Side-chain swaps in a nanobody against a phage tail assembly protein

The starting design is a 123-residue nanobody that sits with all three binding loops against its target, a phage tail assembly protein from Aliarcobacter butzleri. Every structure and binding change described here is computed, not measured.

Target: MNTTGSEKVKAYIGDMELEFETPLNVGGKEISKITLREPTVEDLEAVEHMESKLRQTYTIIANIGGFTVDEVRKFPSQVFMRLQEKVSPFLF

Starting design: EVQLVESGGGLVQPGRSLTLSCAASGFFFSMSIWGWYRQAPGKQRELVAAIRITSANYADSVKGRFTISRDNAKNSIYLQMNSLRPEDTALYYCAKLFSAGGNGDPSYIPLYWGQGTQVTVSS

Structure prediction before any mutation:
Amino acid sequence: MNTTGSEKVKAYIGDMELEFETPLNVGGKEISKITLREPTVEDLEAVEHMESKLRQTYTIIANIGGFTVDEVRKFPSQVFMRLQEKVSPFLF
Amino acid sequence: EVQLVESGGGLVQPGRSLTLSCAASGFFFSMSIWGWYRQAPGKQRELVAAIRITSANYADSVKGRFTISRDNAKNSIYLQMNSLRPEDTALYYCAKLFSAGGNGDPSYIPLYWGQGTQVTVSS
């Protein structure tokens, strides 16, 4: 129960970043950092009809990070899981 | 809410070059996928080039002649068109793309379009 009757929140959390000590190779290009923008409800709506939670998640990560789905599907699982943990508070 | 404004079109002779520009409304520009499409009279709009964080891809008909690029500081996407041919005549559109691929084949869904800029290649 809210004890004050109102709630103050930040409207935006901001970008989420994952940096690599050794660059990640994505499609032949080495990258040292992935930046994901904060998802919007529109991003969630775009995937709502997909059959699996995994597909919804990697599609959101692709589109908020500027990658294709095919690129994200080839990320090492450890990288994907770290990204998923960062975005999970914004997902249903 | 995303606004895209294309410019740089015009009338040019075959074999010449032209650079198209697209100014995007400033937000999340560098973390998005952008594309150029074109529509010739009587034809469907077709993907010409797309650019993402890692690379670019091109329609077979323009490979080796066209180059997509972007400038994150200016929130702008460019299409350098070299060795222009009459069949490149079209209305060119900038688009913000959504990746909905699966099974290894990338597919793009254009979410937002600009108004287009006309390129006419005439001998």

Numbering runs sequentially along each chain, without an antibody scheme, and all swaps are in the binder. In CDR1, binder Phe28 and Met31 lie against target Arg37. CDR2 covers target Gly66 to Thr68 and reaches target Glu71. In CDR3, binder Phe98 rests on the target's helical residues Ala46, Thr59 and Asn63. Each step is compared with the baseline, the best design up to that point.

Step 1. Is p.Met31Ile affinity-enhancing, affinity-reducing or affinity-neutral?

Result: Affinity-reducing, by prediction. Binder Met31 lies against target Thr35, Arg37 and Gly65, and shares a backbone hydrogen bond with target Gly66. The isoleucine variant cannot be placed reliably on the target, so its contacts offer no explanation. Methionine stays.

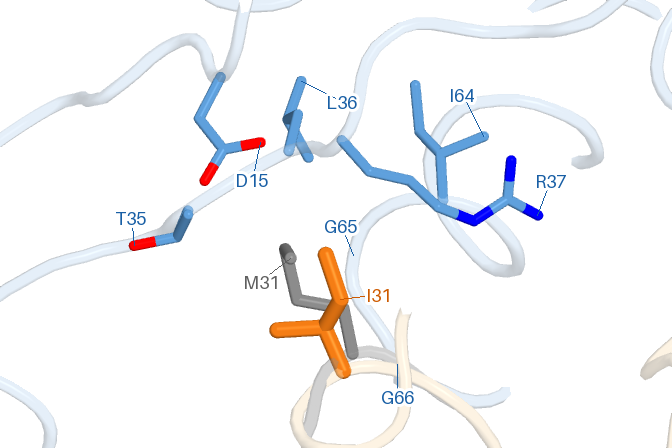
The p.Met31Ile swap near target Thr35, Arg37 and Gly66, with the old side chain gray, the new one orange and target residues blue. Dashes in these pictures mark polar contacts in a single prediction; the text counts only contacts that most of the models share.

Step 2. Does p.Thr54Gly damage binding to the target?

Result: It doesn't; predicted binding is stable. In CDR2, binder Thr54 touches target Val26, Phe67 and Glu71 and hydrogen-bonds to that glutamate. Glycine, with no side chain, only grazes target Val26, Lys29 and Glu71. The threonine contacts seem dispensable here, but the swap gains nothing and is not kept.

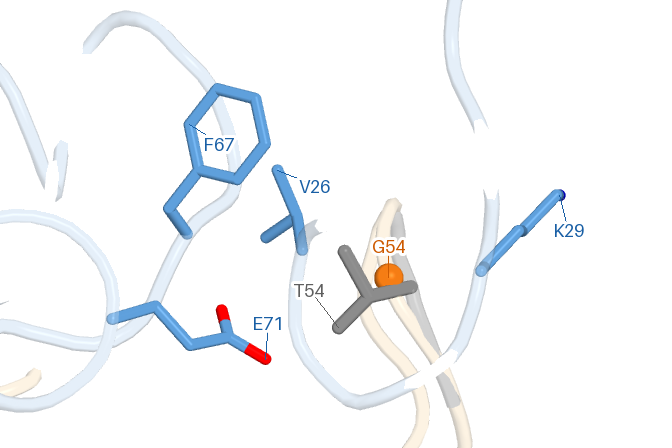
The p.Thr54Gly swap beside target Val26, Lys29, Phe67 and Glu71.

Step 3. Does p.Phe28Tyr leave the target bound more firmly than the baseline does?

Result: Yes, more firmly in the prediction. Both rings rest against target Arg37, but tyrosine also touches target Asp15 and hydrogen-bonds to it. Its added hydroxyl is a good partner for a carboxylate, which may explain the gain. Tyr28 joins the baseline.

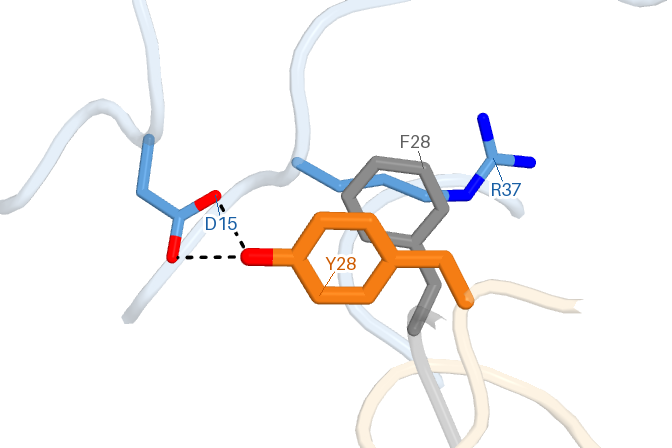
The p.Phe28Tyr swap with target Asp15 and Arg37.

Step 4. Does binding get worse or better with p.Arg52Ser?

Result: Far better, according to the prediction. In CDR2, binder Arg52 lies along target Thr68 and Glu71, forming a salt bridge with the latter. Serine instead hydrogen-bonds to that glutamate and sits against target Phe67. Binder Ile33 now reaches target Phe67 too, binder Ser55 hydrogen-bonds to target Glu71, and the backbone of binder Gly101 bonds to target Arg55, although binder Thr54 loses its packing against target Glu71. A small residue probably lets the loops settle more snugly, outweighing the lost salt bridge. Ser52 is carried forward.

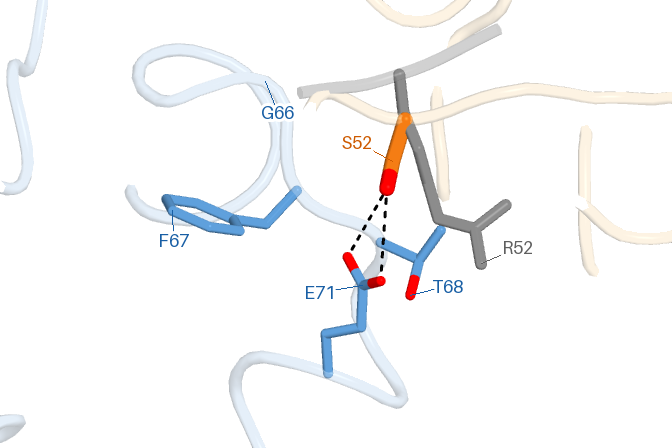
The p.Arg52Ser swap beside target Gly66, Phe67, Thr68 and Glu71.

Step 5. Does p.Asn103Arg raise binding?

Result: It doesn't; computed binding is flat. In CDR3, binder Asn103 hydrogen-bonds to target Glu51, and arginine turns this into a salt bridge. Meanwhile, binder Gly102 loses its backbone hydrogen bond to target Arg55. The gain and loss may cancel, and the baseline keeps asparagine.

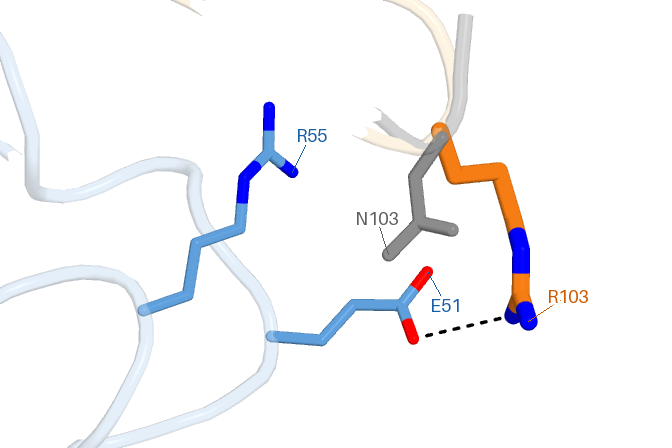
The p.Asn103Arg swap with target Glu51 and Arg55.

Step 6. With p.Tyr28Trp, does the binder become less sticky toward the target?

Result: No, it is predicted to be about equally sticky. In the current baseline's model, binder Tyr28 rests on target Arg37 without the earlier bond to target Asp15. Tryptophan rests on the same arginine, so the larger ring appears to add nothing useful. Tyrosine stays.

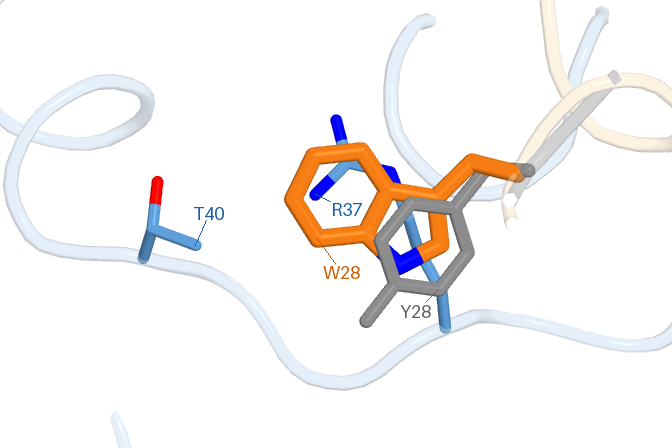
The p.Tyr28Trp swap near target Arg37 and Thr40.

Step 7. Does p.Ser52Tyr count as affinity-enhancing, affinity-reducing or affinity-neutral?

Result: Strongly affinity-reducing, as modelled. Tyrosine lies against target Thr68 and Glu71, giving up serine's contact with target Phe67 and hydrogen bond to target Glu71. Binder Ile33 also leaves target Phe67, binder Ser55 loses its bond to target Glu71, and binder Met31 loses contact with target Leu36. New packing between binder Tyr112 and target Glu42 does not make up for this. As with arginine, bulk at this position seems to keep neighbouring residues from seating well. Serine stays.

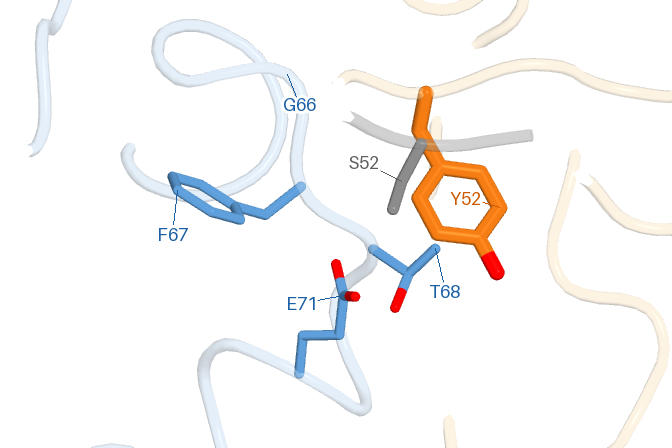
The p.Ser52Tyr swap beside target Gly66, Phe67, Thr68 and Glu71.

Step 8. Is binding damaged by p.Met31Arg?

Result: It isn't; modelled binding holds steady. Methionine touches target Thr35, Leu36 and Arg37, whereas arginine touches target Thr35 and Gly65. Both keep the backbone hydrogen bond to target Gly66, which needs no particular side chain and may explain the tolerance. The baseline is unchanged.

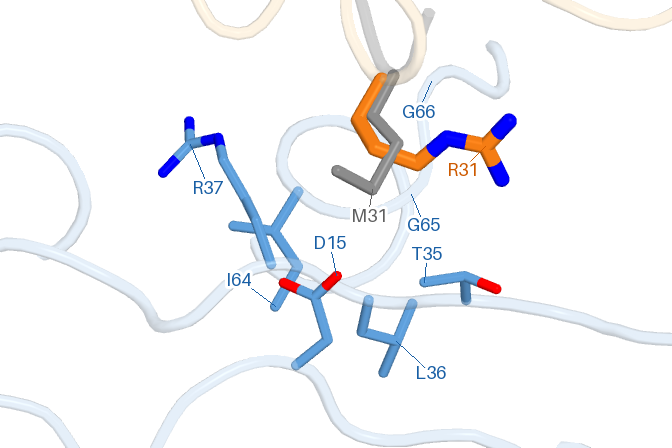
The p.Met31Arg swap near target Thr35, Leu36, Arg37, Gly65 and Gly66.

Step 9. Is the target held more firmly with p.Leu97Phe than with the baseline?

Result: No, far less firmly in the prediction. Either residue only brushes target Asn63, so direct contact does not explain the drop. Further along CDR3, binder Gly102 loses its backbone bond to target Arg55, and binder Asp105 loses both a salt bridge to that arginine and a hydrogen bond to target His49. Binder Ile33 gains contact with target Thr68. The larger ring may reshape CDR3 and pull it away from its partners. Leucine stays.

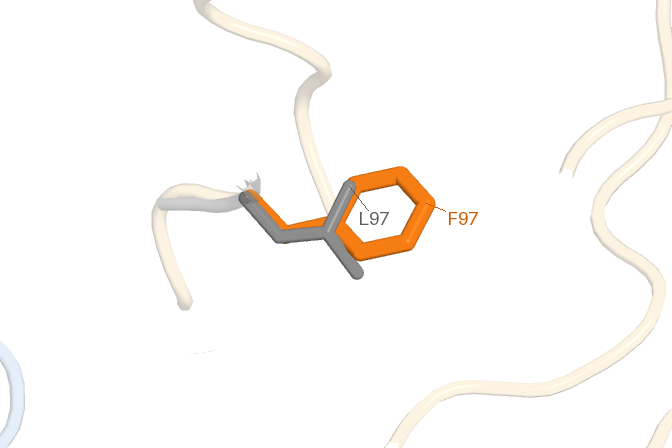
The p.Leu97Phe swap, with no target residue close enough to be drawn.

Step 10. Is binding worse or better with p.Tyr28Phe + p.Ser55Gly?

Result: Much worse, the prediction says. Phenylalanine keeps tyrosine's contact with target Arg37, while glycine loses serine's hydrogen bond to target Glu71 and scarcely reaches it. Binder Met31 also parts from target Leu36, and binder Ile33 from target Phe67. The missing serine hydroxyl is a plausible contributor, but this step cannot separate the two swaps. Neither is kept.

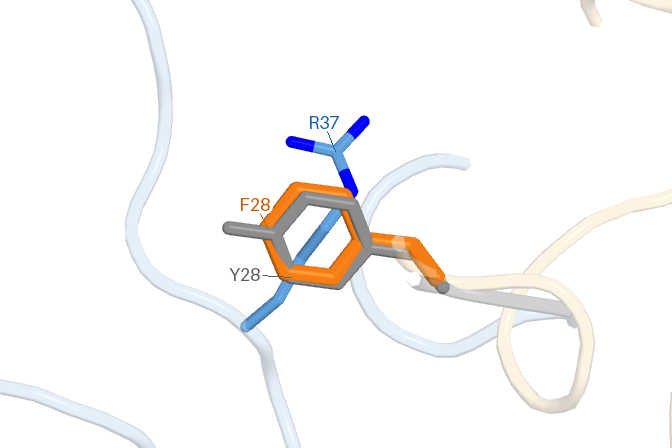
The p.Tyr28Phe swap against target Arg37.

Step 11. Is binding raised by p.Met31Ile + p.Asn103Asp?

Result: It is; predicted binding rises. Binder Ile31 keeps the contact with target Arg37 and the backbone bond to target Gly66, but not methionine's contacts with target Thr35 and Leu36. Binder Ile33 leaves target Phe67. Binder Asp103 trades asparagine's hydrogen bond to target Glu51 for a salt bridge with target Arg55. That charge pairing may help, particularly as isoleucine alone fares worse in step 1. The baseline there is different, however, and aspartate is not tested alone, so the gain belongs to the pair. Both are carried forward.

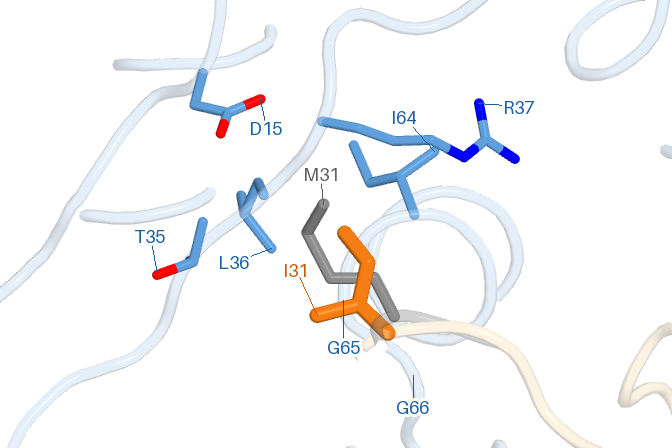
The p.Met31Ile swap near target Thr35, Leu36, Arg37 and Gly66.

Step 12. Does p.Tyr112Trp make the binder less sticky?

Result: Yes, less sticky as computed. Binder Tyr112 only skims target Glu42, and tryptophan makes no consistent target contact. Binder Tyr28 also loses its packing against target Asp15. Binder Lys96 moves away from the like-charged target Arg37, which ought to help, so the contacts explain the decline only in part. Tyrosine stays.

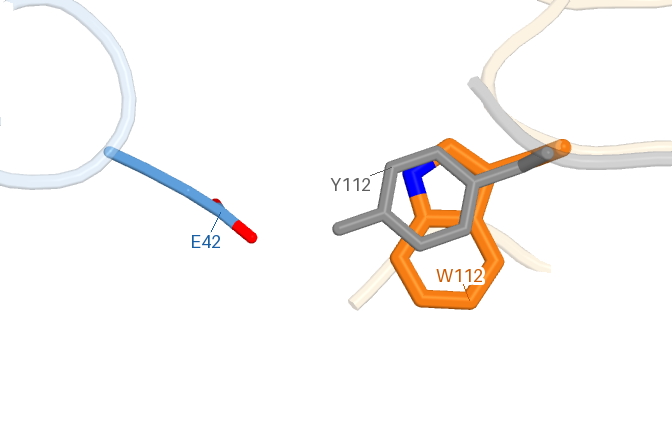
The p.Tyr112Trp swap near target Glu42.

Step 13. Which describes p.Tyr28His + p.Phe98Leu: affinity-enhancing, affinity-reducing or affinity-neutral?

Result: Affinity-reducing, in the prediction. Histidine still meets target Arg37 but loses the packing and hydrogen bond that tyrosine makes with target Asp15 in this baseline. Leucine touches target Asn63 but, unlike phenylalanine, misses target Ala46 and Thr59. Both smaller side chains cover less of the target, and either or both could be responsible. Neither is kept.

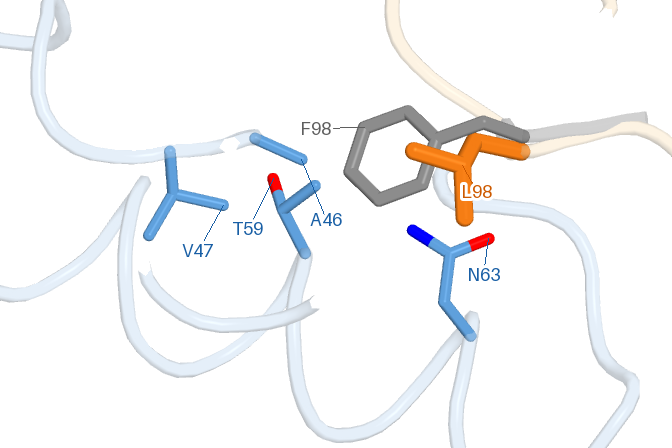
The p.Phe98Leu swap beside target Ala46, Val47, Thr59 and Asn63.

Step 14. Does p.Thr54Asp harm binding to the target?

Result: It does; predicted binding suffers greatly. Binder Thr54 sits against target Val26, Lys29 and Phe67 and hydrogen-bonds to target Glu71. Aspartate touches only target Phe67 and Glu71, putting a negative charge beside the glutamate. Since glycine is tolerated on an earlier baseline, repulsion is a likelier cause than the lost contacts alone. Threonine stays.

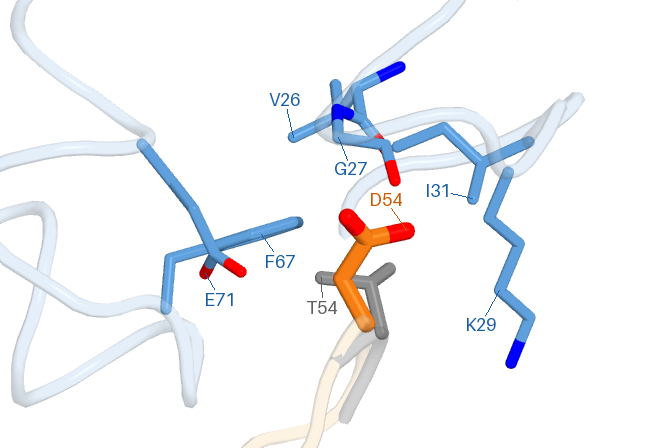
The p.Thr54Asp swap among target Val26, Lys29, Phe67 and Glu71.

Step 15. Does p.Ser99Ala give a firmer hold on the target than the baseline has?

Result: No, the predicted hold is looser. Alanine keeps the backbone hydrogen bond to target Asn63, but loses serine's contact with target Thr68 and hydrogen bond to the backbone of target Val69. Binder Ser52 also loses its bond to target Glu71, and binder Asp105 its packing against target His49. The hydroxyl probably helps pin CDR3 in place, and serine stays.

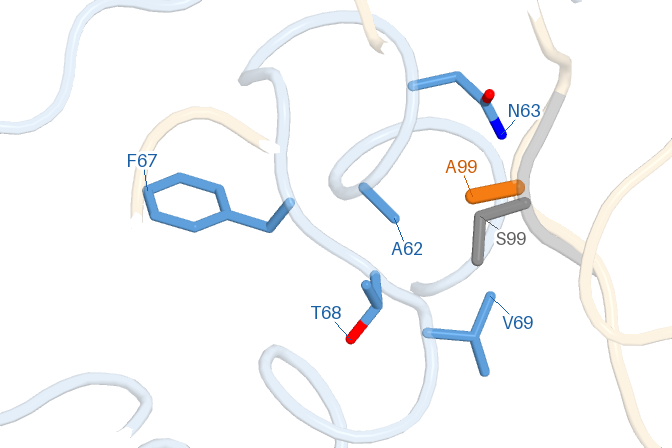
The p.Ser99Ala swap near target Asn63, Thr68 and Val69.

Step 16. Does p.Ile31Val make binding worse or better?

Result: Most likely neither, going by the prediction. Like isoleucine, valine touches target Arg37 and keeps the backbone bond to target Gly66. It also meets target Gly65, and binder Ile33 regains target Phe67, without evident benefit. The two branched side chains seem interchangeable here, and isoleucine stays.

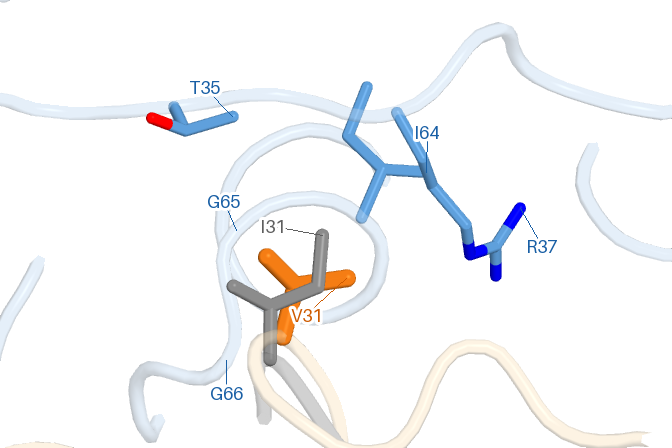
The p.Ile31Val swap near target Arg37, Gly65 and Gly66.

The best design overall comes from step 11 and carries p.Phe28Tyr + p.Met31Ile + p.Arg52Ser + p.Asn103Asp. It is predicted to bind far better than the starting design, and its interface is modelled with confidence.

Final design: EVQLVESGGGLVQPGRSLTLSCAASGFYFSISIWGWYRQAPGKQRELVAAISITSANYADSVKGRFTISRDNAKNSIYLQMNSLRPEDTALYYCAKLFSAGGDGDPSYIPLYWGQGTQVTVSS

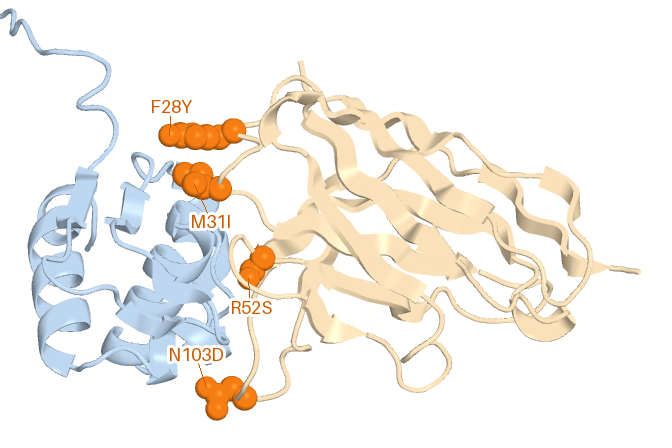
The whole final complex, with the target pale blue, the binder pale orange and side chains that differ from the start shown as orange spheres.

Around target Phe67 and Glu71, the predictions favor small, neutral hydrogen-bond donors: binder Ser52, Thr54 and Ser55, with serine at 52 giving the largest gain. In CDR1 they favor an aromatic ring at 28 against target Arg37, where tyrosine can also reach target Asp15. Binder position 31 accepts several side chains, depending on context, and its backbone bonds to target Gly66, as does that of binder Ile53.

In CDR3, the favored binder has Phe98 spread across the target's helices, the Ser99 hydroxyl bonded to the target's backbone, and Asp103 and Asp105 paired with target Arg55, though of these only the serine's value is isolated by a single swap. The predictions disfavor bulk at binder position 52, negative charge at 54, loss of the hydroxyl at 99, and loss of the hydroxyls at 28 and 55 together. They also disfavor phenylalanine at 97 and tryptophan at 112, even though those binder positions hardly meet the target.